# Mutating a minibinder against a TlpA family protein disulfide reductase

The target is a TlpA family protein disulfide reductase from a Bacteroidota bacterium.

Target sequence: MRYLALLSGLYLFAQPEKYPPAQQFPKFLLYTLDGKPFTDRELPPAARGRIVIFFDPYCDHCQKQATFFQEKADQLKGIQLIWVSTETSEAIQKFKETYLKGLPQSIVLRDKDFKFDGFFGYSVAPTIYVYDAAGKLRGVYREEVEVSTLLRGL

Starting binder sequence: QENRALSPEVLRIIFRIVFELHYRGDEEASDFYFRFLQIYERGSEEAPEEMREAVEELEEAYERFKKRHPEGDYSEIDSLLEKLRKLLQ

Co-folded model of the target and the binder:
Amino acid sequence: MRYLALLSGLYLFAQPEKYPPAQQFPKFLLYTLDGKPFTDRELPPAARGRIVIFFDPYCDHCQKQATFFQEKADQLKGIQLIWVSTETSEAIQKFKETYLKGLPQSIVLRDKDFKFDGFFGYSVAPTIYVYDAAGKLRGVYREEVEVSTLLRGL
Amino acid sequence: QENRALSPEVLRIIFRIVFELHYRGDEEASDFYFRFLQIYERGSEEAPEEMREAVEELEEAYERFKKRHPEGDYSEIDSLLEKLRKLLQ
């Protein structure tokens, strides 16, 4: 076990590895802001890949992340932005109207059942998952991050 | 009614507190988030009491954090905690 402990779950079970990042873009069940079920099968095609942002409408760092995307909106063509929050539809809608207005490619979803971590991985607000066009995970960031950094995996 | 400790509103308030503490540099915030999420997902008969105990521990950690950072503005977190306490009664 000592040598295999480099790969062993014994060192990992005390860490947030219970929700490891999904290495391939996962199947999920989330909801639109008006309460309709929304799954991965309803996503439009994404030519360059997908960026999934777990957020909290009340979090300044999440608001800052949205500003980073707006400042670089011309570099996001073909990249799908998927915003997910556990908050109420009203709070999420207010965030969308205030901070996502310049990002029309954004898809905004609610995790009303607290299942997001099981689909994508252990997440604080904000947590950002970058998936390439083949659906492979290229990066996980548990803080606000510059768009140039996010695009390096695409 | 008794499961107000397991209501989505309780968990959302807890997450607002934990995320704010995380960004203020609280080293314990991630462990609390994970613990609350696990209690909620299990949904056992013991989960309401486990949630109350975890909230008590979060409050103790918050008092320790405030002592380390006495010059902070805690009005928002204090307000969220008061709302949380009402829901857990």

All structures and binding effects described here come from computation, not measurement.

## Trial 1: R16V

The binder's R16, in helix 2, rests against the target's Y58. What happens when it becomes valine?

The mutation is predicted to be strongly deleterious relative to the parent sequence, meaning the best design so far. No reliable complex emerges. Arginine can lay its long side chain along an aromatic ring, and valine is probably too short to do so.

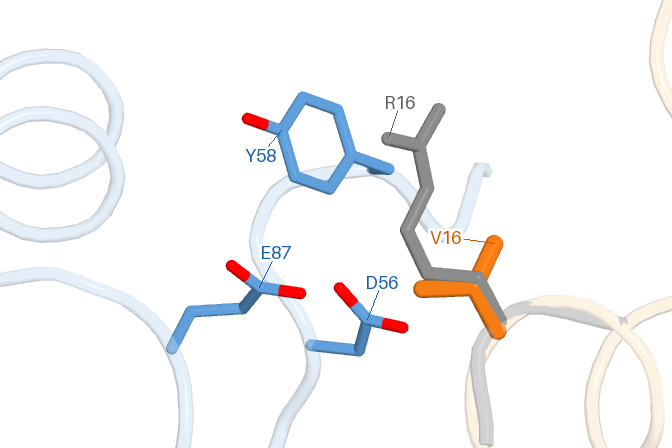
R16V overlaid on the parent's pose near target D56, Y58 and E87, with the old side chain gray, the new one orange and target residues blue. The close-ups each come from a single predicted structure, whose polar contacts are dashed; the text counts only contacts that most of the models share.

## Trial 2: E41V

In helix 3, the binder's E41 hydrogen-bonds to the target's Y19. How does valine fare in its place?

E41V is computed to be unfavorable, and the binder's placement becomes uncertain. Valine's side chain cannot form hydrogen bonds, so losing the link to Y19 is a likely cause.

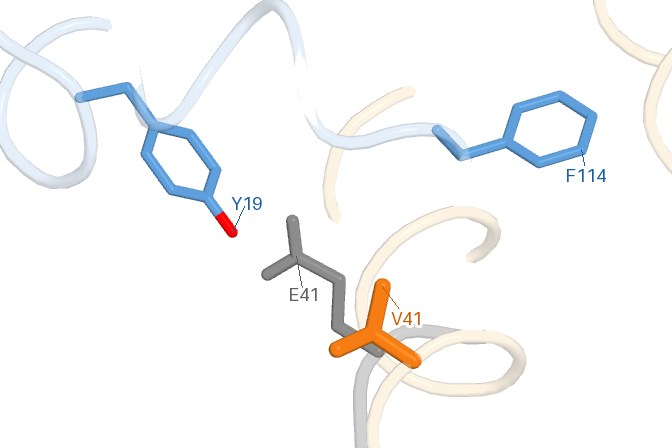
E41V with target Y19 and F114.

## Trial 3: F19M

The binder's F19, in helix 2, lies against target F54, D56, V124 and A125. What does a change to methionine do?

It is expected to reduce affinity. Without a dependable model of the complex, the reason is tentative: a flexible chain may give up the ring's packing while adding no strong polar interaction in return.

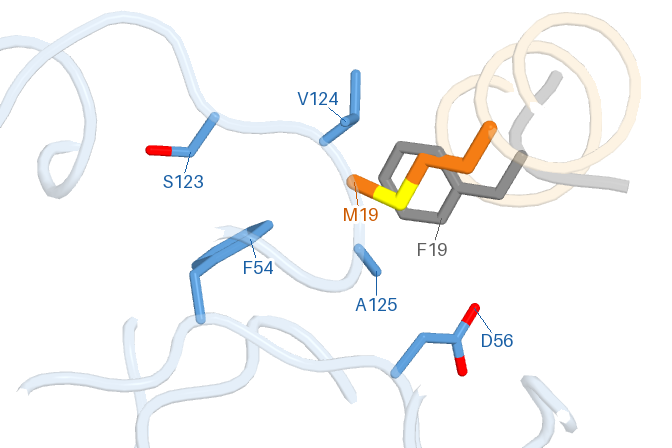
F19M with target F54, D56, S123, V124 and A125.

## Trial 4: H22Y

The binder's H22, also in helix 2, only grazes target V124 and R142. What is the effect of tyrosine here?

The variant comes out behind in the prediction, with no well-defined binding position. The larger ring may fit poorly, though such faint original contacts explain little.

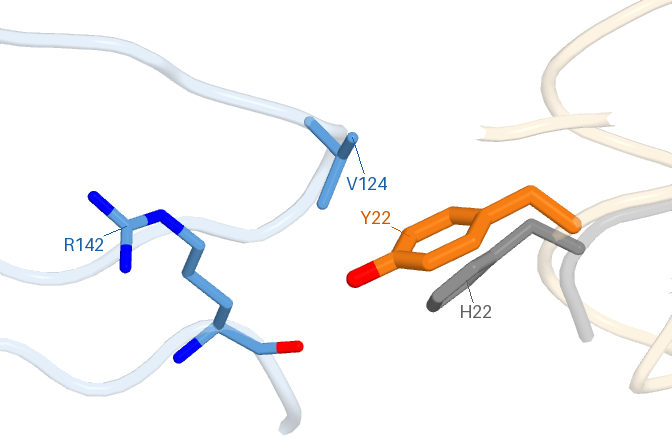
H22Y overlaid on the parent's pose beside target V124 and R142.

## Trial 5: Y40I

The binder's Y40, in helix 3, leans on the target's F114. How does isoleucine compare?

Y40I is predicted to be neutral, and the parent sequence stays. I40 still meets F114, suggesting that a nonpolar side chain serves without being aromatic. Elsewhere, binder P8 loses touch with F114, and binder Y23 loses both its packing and its hydrogen bond with target A125, at no evident net cost.

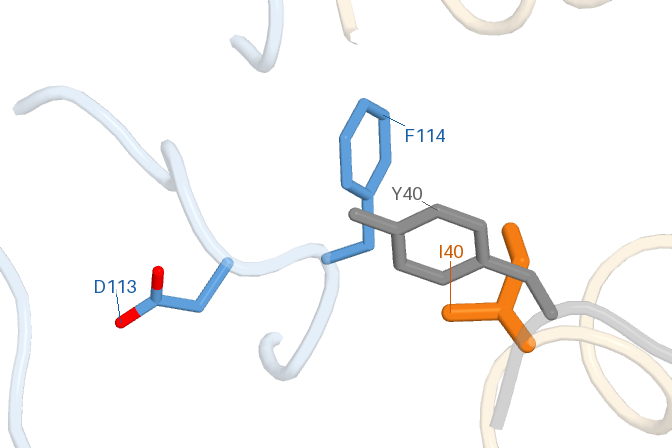
Y40I with target D113 and F114.

## Trial 6: L37F

The binder's L37, in helix 3, sits against target Y19 and D117. What follows from making it phenylalanine?

The prediction is that L37F is damaging, and it offers no trustworthy arrangement of the two proteins. A broad, rigid ring may not fit the space that leucine occupies.

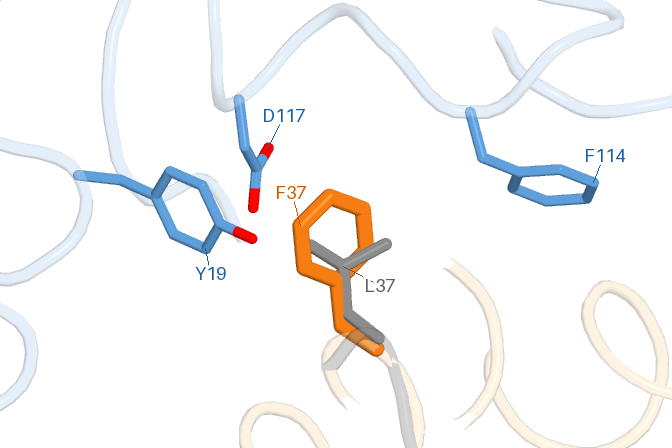
L37F overlaid on the parent's pose among target Y19, F114 and D117.

## Trial 7: F19N

The binder's F19 still contacts target F54, D56, V124 and A125. What if it becomes asparagine?

This mutation is expected to enhance affinity, and the variant becomes the parent sequence. N19 packs only against A125, but it also hydrogen-bonds to that residue's backbone. A loop can expose backbone groups that need partners, and a small amide may satisfy one in a way that phenylalanine and methionine cannot.

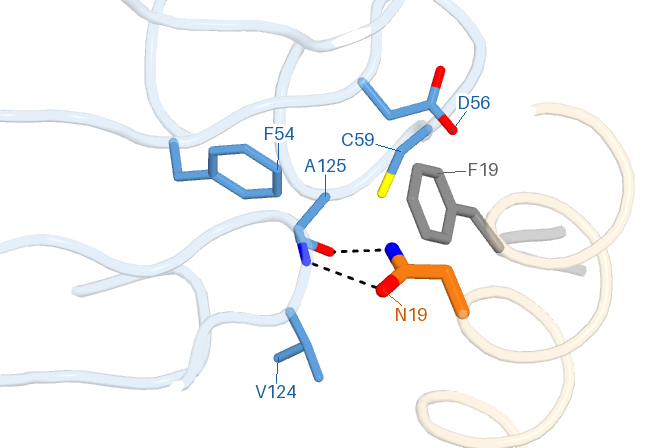
F19N with target F54, D56, C59, V124 and A125.

## Trial 8: R12F

The binder's R12, in helix 2, touches target T86, E87 and F114, and lies near the similarly charged R110. How does phenylalanine do here?

R12F is computed to be highly unfavorable, and no convincing complex forms. Any repulsion from R110 is gone, but so is the positive charge next to E87. This largely polar patch probably suits a flexible, charged side chain better than a hydrophobic ring.

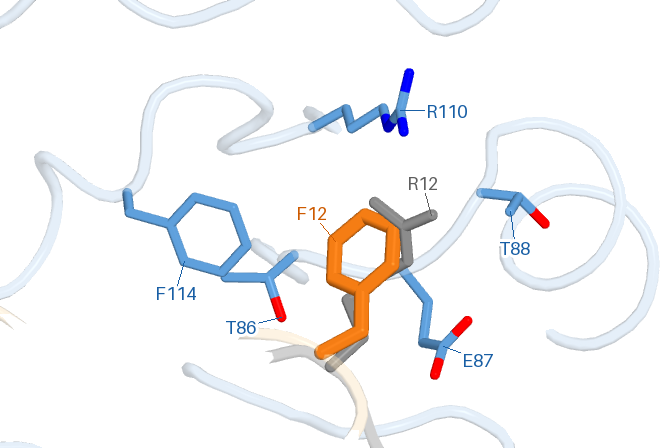
R12F with target T86, E87, T88, R110 and F114.

## Trial 9: N19D

The binder's N19 contacts target A125 and hydrogen-bonds to its backbone. What does aspartate, nearly identical in shape, do?

The variant falls far behind in the prediction, leaving the binding position unresolved. Aspartate lacks the amide's hydrogen-bond donor and brings a negative charge into the neighborhood of target D56. Either could explain why it fares so differently from asparagine.

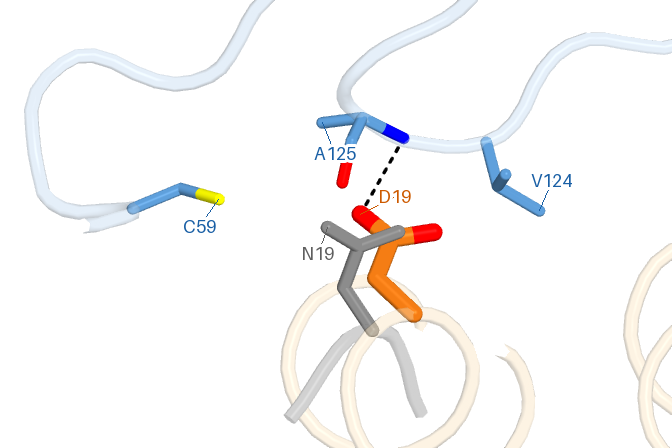
N19D with target C59, V124 and A125.

## Trial 10: L37W

In the current parent sequence, binder L37 makes only light contact with target F114 and D117. What happens with tryptophan?

A severely damaging effect is predicted, and the complex cannot be modelled reliably. Together with L37F, this suggests that light contact need not mean spare room for a ring.

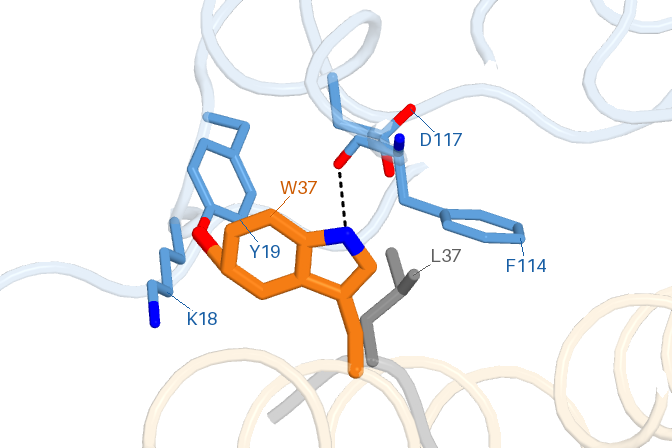
L37W with target K18, Y19, F114 and D117.

## Trial 11: E56I

The binder's E56, in helix 4, has no consistent contact with the target. Does isoleucine change anything?

E56I is predicted to be tolerated, with no real gain, and is not kept. I56 finds no lasting partner either, as expected of a position outside the interface.

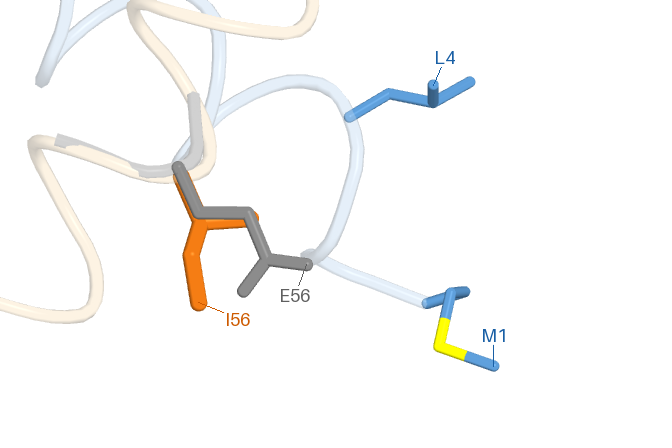
E56I with target M1 and L4.

## Trial 12: Y33R

The binder's Y33, in helix 3, rests on target Y122 and hydrogen-bonds to the backbone of S123. How does arginine compare?

Y33R is predicted to be greatly beneficial and joins F19N in the parent sequence. R33 keeps both interactions, adds packing against target F54 and S123, and forms a salt bridge with D117. Its long chain and charged tip seem well matched to a site that mixes rings, backbone groups and an acid. Elsewhere, binder R12 gains a salt bridge with target E87, and binder S30 settles against Y122, so some benefit may be indirect.

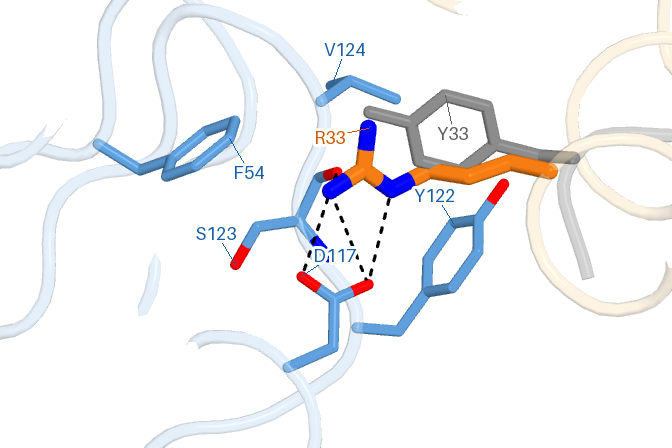
Y33R with target F54, D117, Y122, S123 and V124.

## Trial 13: S30G

The binder's S30, in helix 3, contacts target Y122 and hydrogen-bonds to it through the binder's backbone. What does glycine do here?

The prediction comes out about level, so serine stays. G30 only brushes Y122, which suggests that the serine's contacts contribute little overall.

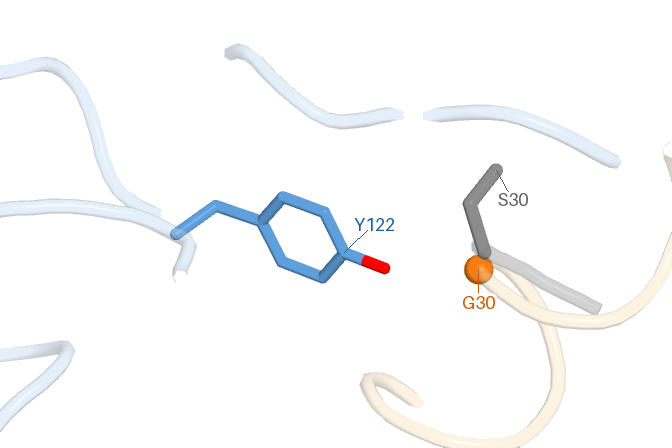
S30G with target Y122.

## Trial 14: D31E

The binder's D31, in helix 3, forms a salt bridge with target K18. What is the effect of lengthening it to glutamate?

Affinity is expected to remain much the same, and the mutation is not adopted. E31 keeps the charge but has no stable target contact. The bridge is probably dispensable, as solvent-exposed ion pairs often are.

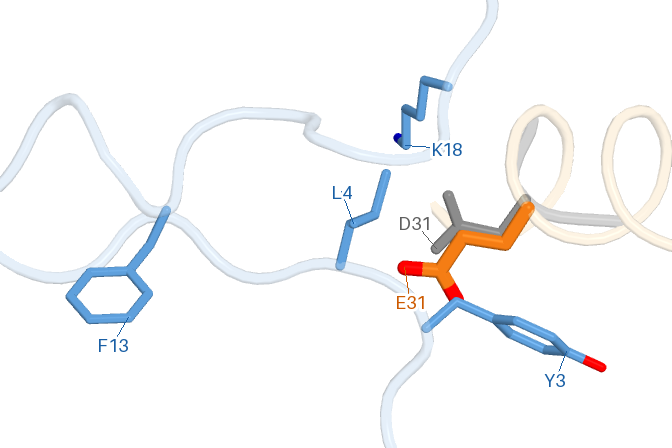
D31E with target Y3, L4, F13 and K18.

## Trial 15: L37M

The binder's L37 now lies against target Y19 and D117 again. How does methionine fare?

L37M is computed to be unfavorable. M37 touches the same two residues, and binder E41 gains a salt bridge with target K115. However, binder S30 loses its backbone hydrogen bond to Y122, and binder R33 no longer packs against S123. Since S30G is tolerated, the disturbance around R33 may matter more. All three replacements at position 37 suggest that leucine's compact, branched shape helps seat this helix.

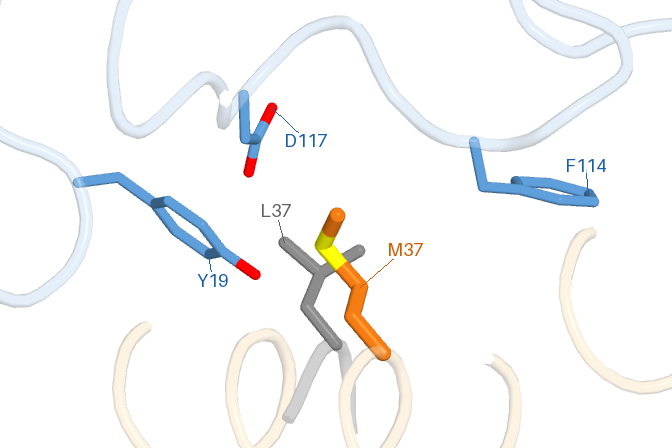
L37M with target Y19, F114 and D117.

## Trial 16: R33S

The binder's R33 contacts target F54, Y122 and S123, pairs with D117 and hydrogen-bonds to the S123 backbone. What happens when it becomes serine?

A large drop in affinity is expected. S33 retains only the contact with Y122. Serine is uncharged and apparently too short to reach the other partners, supporting the view that both length and charge count here.

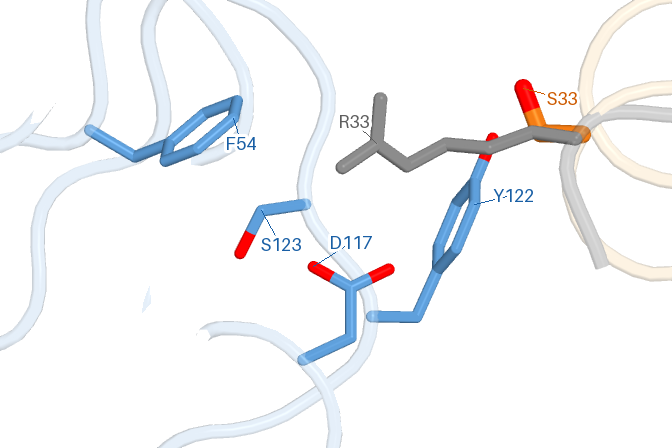
R33S with target F54, D117, Y122 and S123.

## Trial 17: Y23H

The binder's Y23, in helix 2, touches target H61, A125 and P126 and hydrogen-bonds to the A125 backbone. What does histidine do in its place?

Y23H is predicted to be advantageous and is carried forward. H23 keeps the H61 contact and the hydrogen bond while giving up the packing against A125 and P126. Its neighbor, binder H22, gains a hydrogen bond to the backbone of target R142. The smaller ring may let this end of the helix settle into a better position for polar contacts.

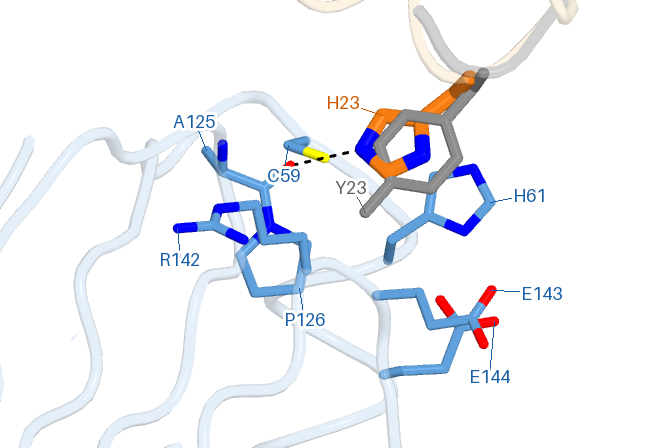
Y23H with target C59, H61, A125, P126, R142, E143 and E144.

## The resulting design

The best design carries F19N, Y33R and Y23H. It comes out far ahead of the starting binder in the prediction, with a confidently modelled interface.

Final binder sequence: QENRALSPEVLRIIFRIVNELHHRGDEEASDFRFRFLQIYERGSEEAPEEMREAVEELEEAYERFKKRHPEGDYSEIDSLLEKLRKLLQ

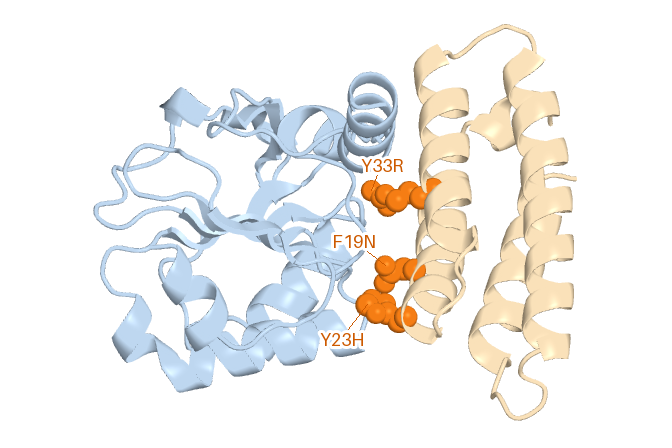
The whole final complex, with the target pale blue, the binder pale orange and the side chains that differ from the start as orange spheres.

## What this target wants from a binder

The predictions favor polar side chains that reach the backbone of the target's loop from Y122 to A125. Binder position 33 does best with arginine, which bonds to the S123 backbone and pairs with D117. Asparagine at 19 and histidine at 23 both hydrogen-bond to the A125 backbone and outperform the larger aromatic residues they replace.

Around that core, the models prefer arginine at binder position 12 beside target E87, arginine at 16 against Y58, histidine at 22 near V124 and R142, and glutamate at 41 for Y19. Leucine is the best residue tried at 37. Target F114 is covered by binder P8, L11, F15 and Y40, along with R12; the first three are untested, while isoleucine also serves at 40. Binder positions 30, 31 and 56 each tolerate the one mutation tried.

The predictions argue against aspartate or methionine at binder position 19, serine at 33, valine at 16 or 41, methionine at 37, and large aromatic rings at 12, 22 or 37. Overall, they favor a close fit and well-placed hydrogen bonds and charges over added hydrophobic bulk.